Scientist: A loop glutamine sits between the VH loops of this antibody Fv, at its site on the bacterial ribonuclease VapC.

The target sequence is: MIGLDTNVLVRYLTQDDAKQAAAAARLVESLTSAEPGFVSHVVLVESAWVLESCYEADAARIATVVETLLRSESIRVERAEVVWRALRRFRDGKGDFSDVLVTELAAEAGCVAVYTFDRGAVKRSGMTLLA

The starting Fv is: VH: QVQLQQSGPGLVKPSGTLSLTCAVSGADSTRAHQSSWVRQSPGRGLEWIGGIILNLLIQYSPSLKSRVTMSVDQPKNQFSLHLTSVTAADTAVYYCARWEIPSAYWGQGTLVTVSS VL: DIQLTQSPSSLSVSVGDRVTITCRASQAIKSNLAWYQQKPGKAPKLLLYAADKLASGVPSRFSGSGSGTDFTLTISSLQPEDFATYYCQHQGSKGFFGGGTKVEIK

Numbering runs sequentially along each chain. How do the two meet?

Colleague: That glutamine, target Gln15, lies against CDR-H1 and CDR-H2, while VL covers target Asp17 to Lys19. Target Asp17, Glu29 and Glu56 form salt bridges with the binder. These structures, like every gain, loss or tie I describe, are computed rather than measured.

Scientist: Rate the design combining VH Ile58Glu with VL Asn32Trp, Lys53Tyr and Gln91Arg: helps, hurts, or neutral?

Colleague: Hurts badly, by prediction. In the parent sequence, VL Asn32 hydrogen-bonds to target Asp17 and the Ala18 backbone, and VL Gln91 rests on Ala18; the other two positions only graze the target. The mutant has no reliable placement. Larger side chains may crowd this patch, but no single mutation can be blamed, and none is kept.

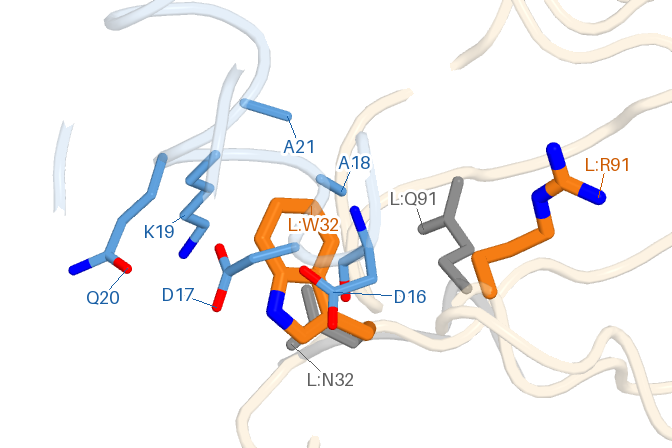
VL Asn32Trp and Gln91Arg are overlaid on the parent's pose near target Asp16 to Ala21, with old side chains gray, new ones orange and target residues blue. Dashes in these pictures mark polar contacts in a single prediction; only those that persist from model to model count as bonds in the text.

Scientist: Tell me plainly whether VL Lys30Phe helps or harms binding.

Colleague: Harms, according to the prediction. This CDR-L1 lysine forms a salt bridge with target Asp17, whereas phenylalanine finds no lasting contact. Losing the charge pair probably explains the drop, so lysine stays.

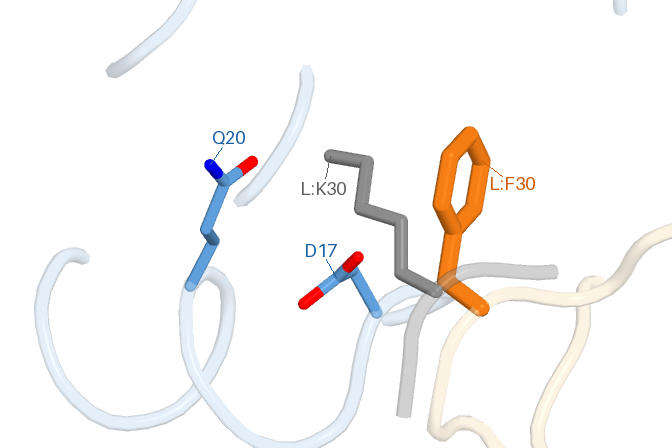
VL Lys30Phe is shown with target Asp17 and Gln20.

Scientist: Weaker or stronger: the binder with VH His33Asp?

Colleague: Predicted to be much weaker, with no dependable pose. This CDR-H1 histidine has no consistent target contact in the parent sequence, so contacts don't explain it. Aspartate might disturb the loop or bring unwelcome charge toward the site's acidic residues. Histidine remains.

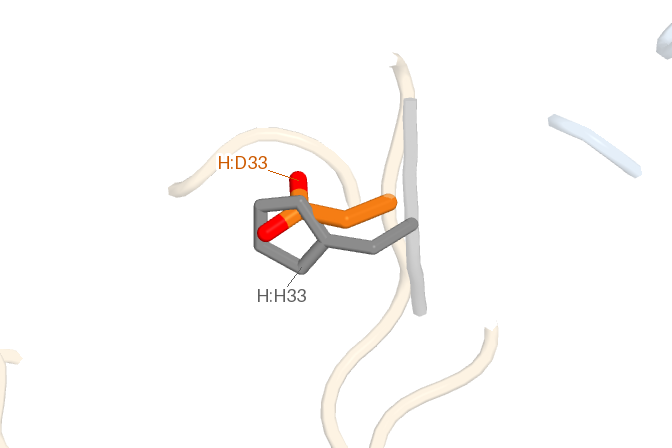
VH His33Asp is shown, with no target residue close enough to draw.

Scientist: Would VH Gln34Lys likely compromise the binder's hold on the target?

Colleague: Unlikely; the modelled hold tightens. At this CDR-H1 position, both residues lie against target Gln15 and hydrogen-bond to its backbone. Lysine's charged amine may be a better partner for a backbone carbonyl, though the unchanged contacts can't establish that. The gain comes despite VL Lys30 now sitting near the like-charged target Arg11. VH Lys34 joins the parent sequence.

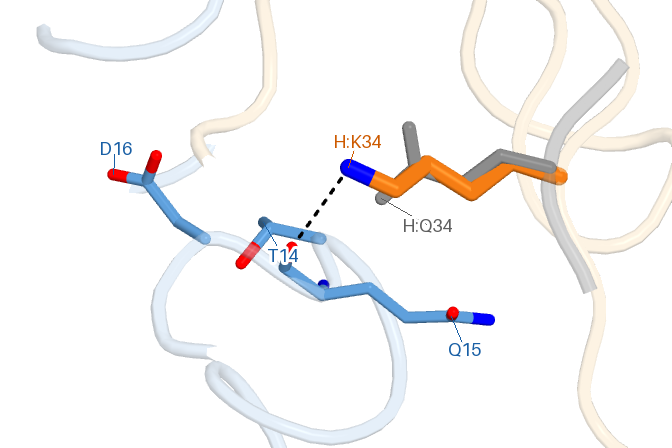
VH Gln34Lys is shown with target Thr14, Gln15 and Asp16.

Scientist: How do you rate VH Ala32Tyr: helps, hurts, or neutral?

Colleague: Hurts, and the predicted loss is large. The backbone of this CDR-H1 alanine hydrogen-bonds to target Glu29, and with tyrosine the binder can't be placed convincingly. I infer that such a close approach leaves too little room for a ring. Alanine stays.

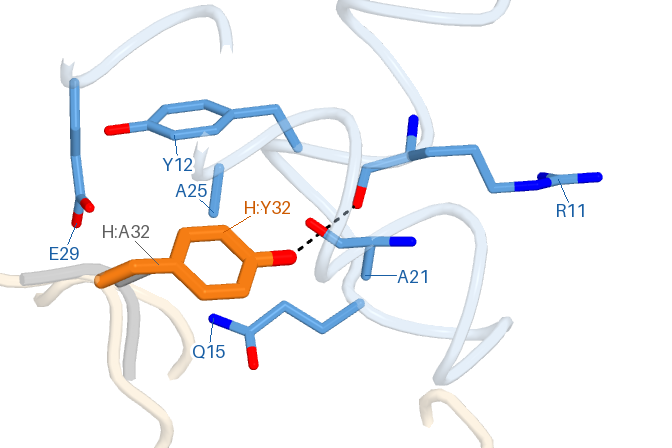
VH Ala32Tyr is shown with target residues including Tyr12, Gln15, Ala25 and Glu29.

Scientist: Plainly, does VH Ile58Leu help or harm binding?

Colleague: Neither, really, as computed. In CDR-H2, isoleucine brushes target Arg61, while leucine brushes target Tyr55. Trading one marginal contact for another with a similar side chain seems to matter little, and the parent sequence stands.

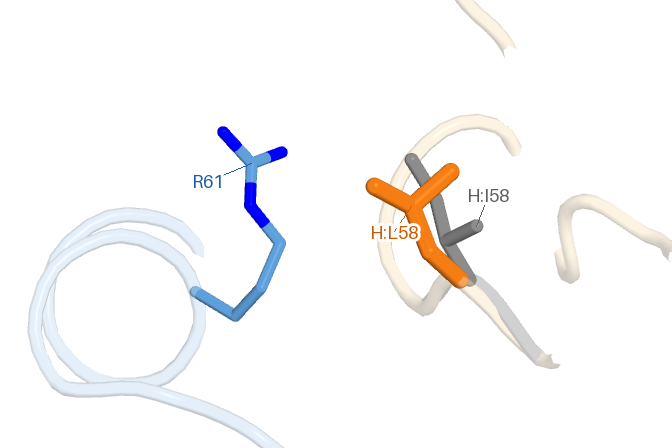
VH Ile58Leu is shown with target Arg61.

Scientist: Is the binder weaker or stronger with VH Ile53Asn?

Colleague: Weaker, in the prediction. This CDR-H2 isoleucine sits against target Thr14 and Gln15. Asparagine keeps touching Thr14 and hydrogen-bonds to its backbone, and VH Leu57 picks up target Leu13, but the packing on Gln15 goes. The new bond apparently can't repay the lost nonpolar contact and the cost of taking an amide out of water. Isoleucine is retained.

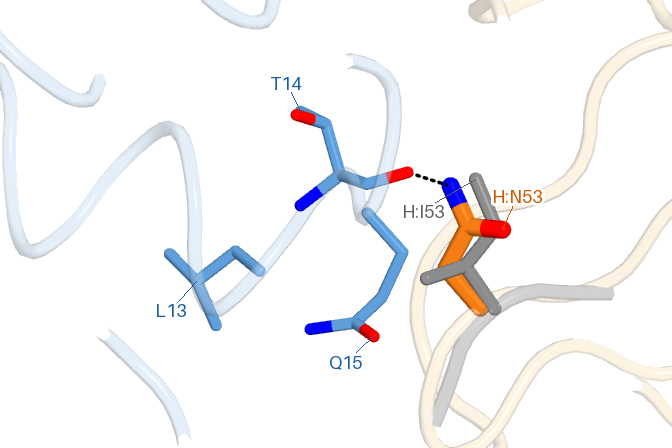
VH Ile53Asn is shown with target Leu13, Thr14 and Gln15.

Scientist: Would VL Asn32Gly likely compromise the hold?

Colleague: Yes, the expected hold suffers severely, and no trustworthy pose emerges. This CDR-L1 asparagine nestles against target Asp17 and hydrogen-bonds to both it and the Ala18 backbone. Glycine removes the side chain and may also loosen the loop, so it isn't adopted.

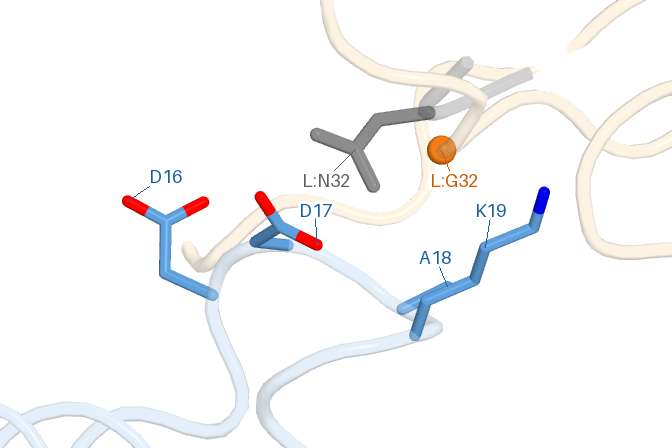
VL Asn32Gly is shown with target Asp16, Asp17, Ala18 and Lys19.

Scientist: Rate VL Asn32Val, then: helps, hurts, or neutral?

Colleague: Hurts greatly in the prediction, again leaving the pose uncertain. Valine is close to asparagine in size, but its side chain can't hydrogen-bond to target Asp17 or Ala18. Together with glycine, this suggests the position needs the amide's bonding as well as its volume. Asparagine stays.

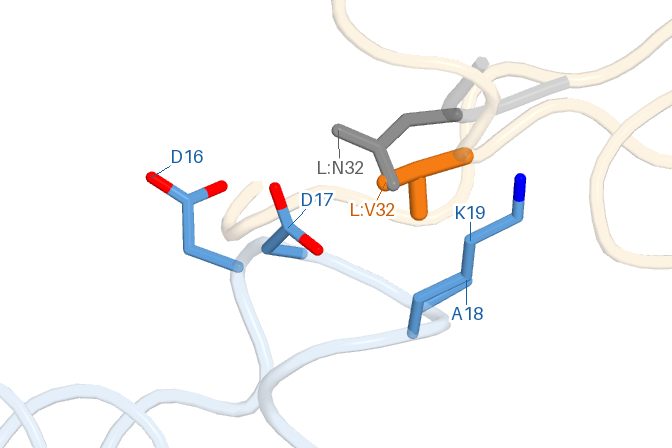
VL Asn32Val is overlaid on the parent's pose beside target Asp16 to Lys19.

Scientist: Tell me plainly whether VH Leu54Asn helps or harms.

Colleague: Helps predicted binding. This CDR-H2 leucine leans on target Tyr12 and Leu13. Asparagine gives up Leu13 but still touches Tyr12, and adds hydrogen bonds to the Tyr12 backbone and target Gln15. An amide probably suits this spot because polar partners are within reach. It enters the parent sequence alongside VH Lys34.

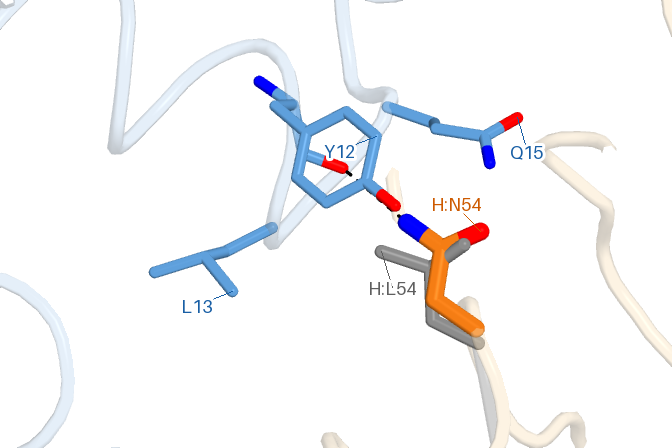
VH Leu54Asn is shown with target Tyr12, Leu13 and Gln15.

Scientist: Weaker or stronger: the design with VH Lys34Gln, Ile53Val, Leu56Gly and Leu57Pro?

Colleague: Far weaker, as modelled, and without a credible pose. In the parent sequence, VH Lys34 and Ile53 both engage target Gln15. VH Leu56 touches target Thr68 and hydrogen-bonds through its backbone to target Arg61, while VH Leu57 meets target Thr14 and Tyr55. Flexible glycine beside restrictive proline could reshape CDR-H2, and glutamine reverses an earlier gain, but the effects can't be separated. All four are dropped.

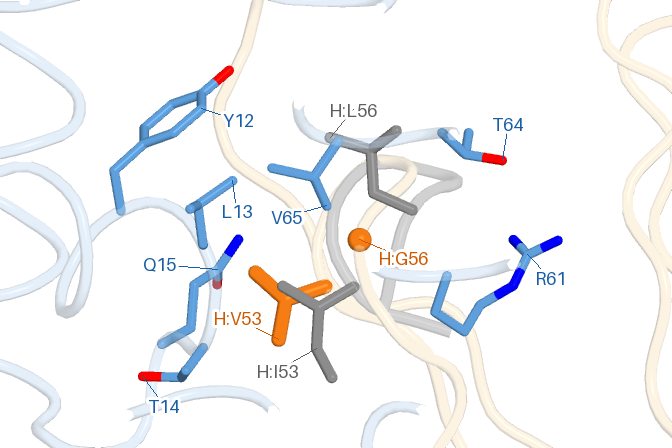
VH Ile53Val and Leu56Gly are overlaid on the parent's pose near target Tyr12 to Gln15, Arg61, Thr64 and Val65.

Scientist: Would VH Thr30Asn, Ile53Val and Leu57Met, with VL Ser31Glu, likely compromise the hold?

Colleague: Unlikely; the hold is predicted to tighten. VH Met57 exchanges leucine's contacts with target Thr14 and Tyr55 for target Leu13, Leu51, Ala57 and Arg61, plausibly because its flexible chain reaches into that largely nonpolar patch. VH Val53 keeps target Thr14 and Gln15 and adds Leu13. VH position 30 still only grazes target Glu29, as VL position 31 does target Lys19. Elsewhere, VH Ala32 gains contact with target Ala25, and VH Asn54 loses its bond to Gln15. No mutation earns the credit alone, and all four carry forward.

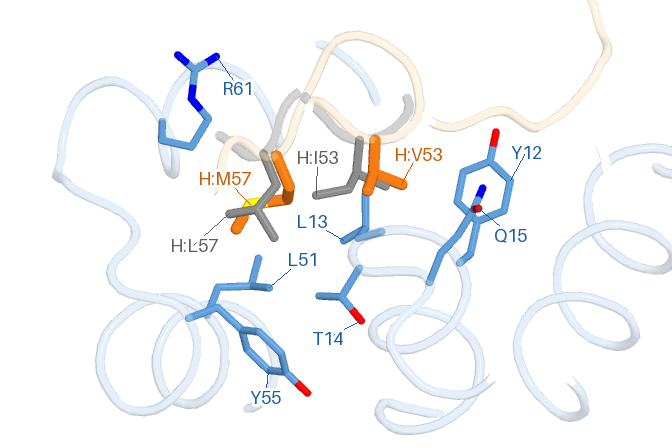
VH Leu57Met and Ile53Val are shown with target Tyr12 to Gln15, Leu51, Tyr55 and Arg61.

Scientist: Rate VH Met57Phe: helps, hurts, or neutral?

Colleague: Hurts, by a wide computed margin. Phenylalanine retains target Leu51 and Ala57 but trades Leu13 and Arg61 for Thr14 and Tyr55. Target Arg61 also loses its hydrogen bond to the VH Leu56 backbone and its contact with VH Ile58, and the salt bridge from VH Lys65 to target Glu56 breaks. The rigid ring seems to displace its neighbours, so methionine stays.

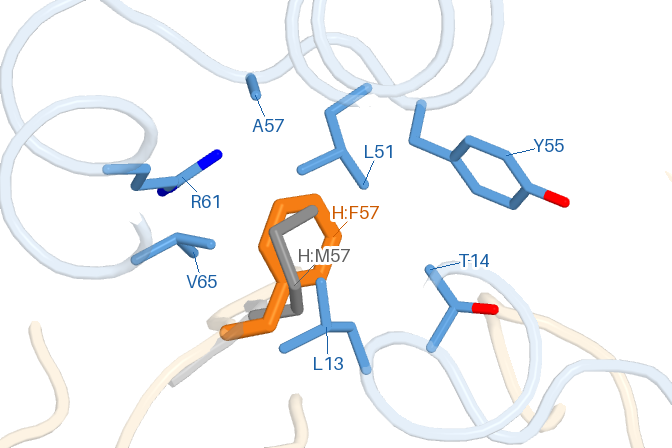
VH Met57Phe is shown with target residues including Leu13, Leu51, Tyr55, Ala57 and Arg61.

Scientist: Does VH Asn30Ser help or harm binding?

Colleague: Neither, really; the prediction is about the same. Both small polar residues just skim target Glu29 from CDR-H1, so little seems at stake. Asparagine remains.

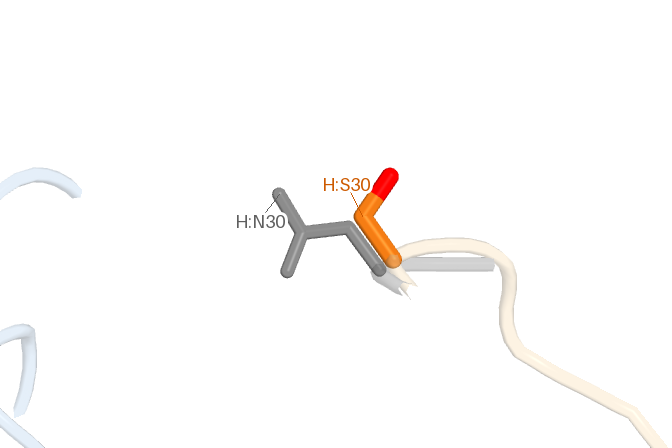
VH Asn30Ser is shown, with no target residue near enough to draw.

Scientist: Which design comes out best overall?

Colleague: The one carrying VH Thr30Asn, Gln34Lys, Ile53Val, Leu54Asn and Leu57Met with VL Ser31Glu. It is predicted to bind far better than the start, with a confidently modelled interface.

Its sequence is: VH: QVQLQQSGPGLVKPSGTLSLTCAVSGADSNRAHKSSWVRQSPGRGLEWIGGIVNNLMIQYSPSLKSRVTMSVDQPKNQFSLHLTSVTAADTAVYYCARWEIPSAYWGQGTLVTVSS VL: DIQLTQSPSSLSVSVGDRVTITCRASQAIKENLAWYQQKPGKAPKLLLYAADKLASGVPSRFSGSGSGTDFTLTISSLQPEDFATYYCQHQGSKGFFGGGTKVEIK

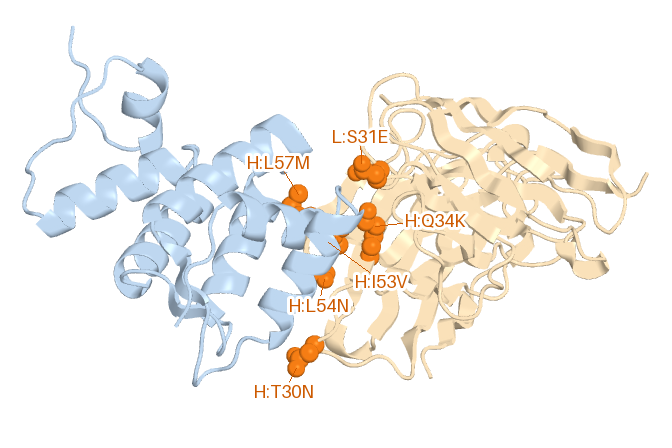
The whole final complex is shown with the target pale blue, the binder pale orange and side chains that differ from the start as orange spheres.

Scientist: So what does this target want from a binder?

Colleague: Around target Tyr12 to Gln15, the predictions favor hydrogen-bond donors that reach the backbone, VH Lys34 and Asn54, together with a branched nonpolar residue at VH position 53. By target Leu51, they prefer flexible methionine to phenylalanine at VH position 57. They favor the VL Asn32 amide against target Asp17 and Ala18, and the best design keeps positive charges facing the target's acids: VL Lys30 to Asp17, VH Arg31 to Glu29, and VH Lys65 and VL Lys94 to Glu56.

Conservative swaps at VH positions 30 and 58 appear tolerated. The predictions argue against a bulky ring at VH position 32, aspartate at VH position 33 and an amide at VH position 53, and against stripping VL Lys30 of its charge or VL Asn32 of its hydrogen bonds.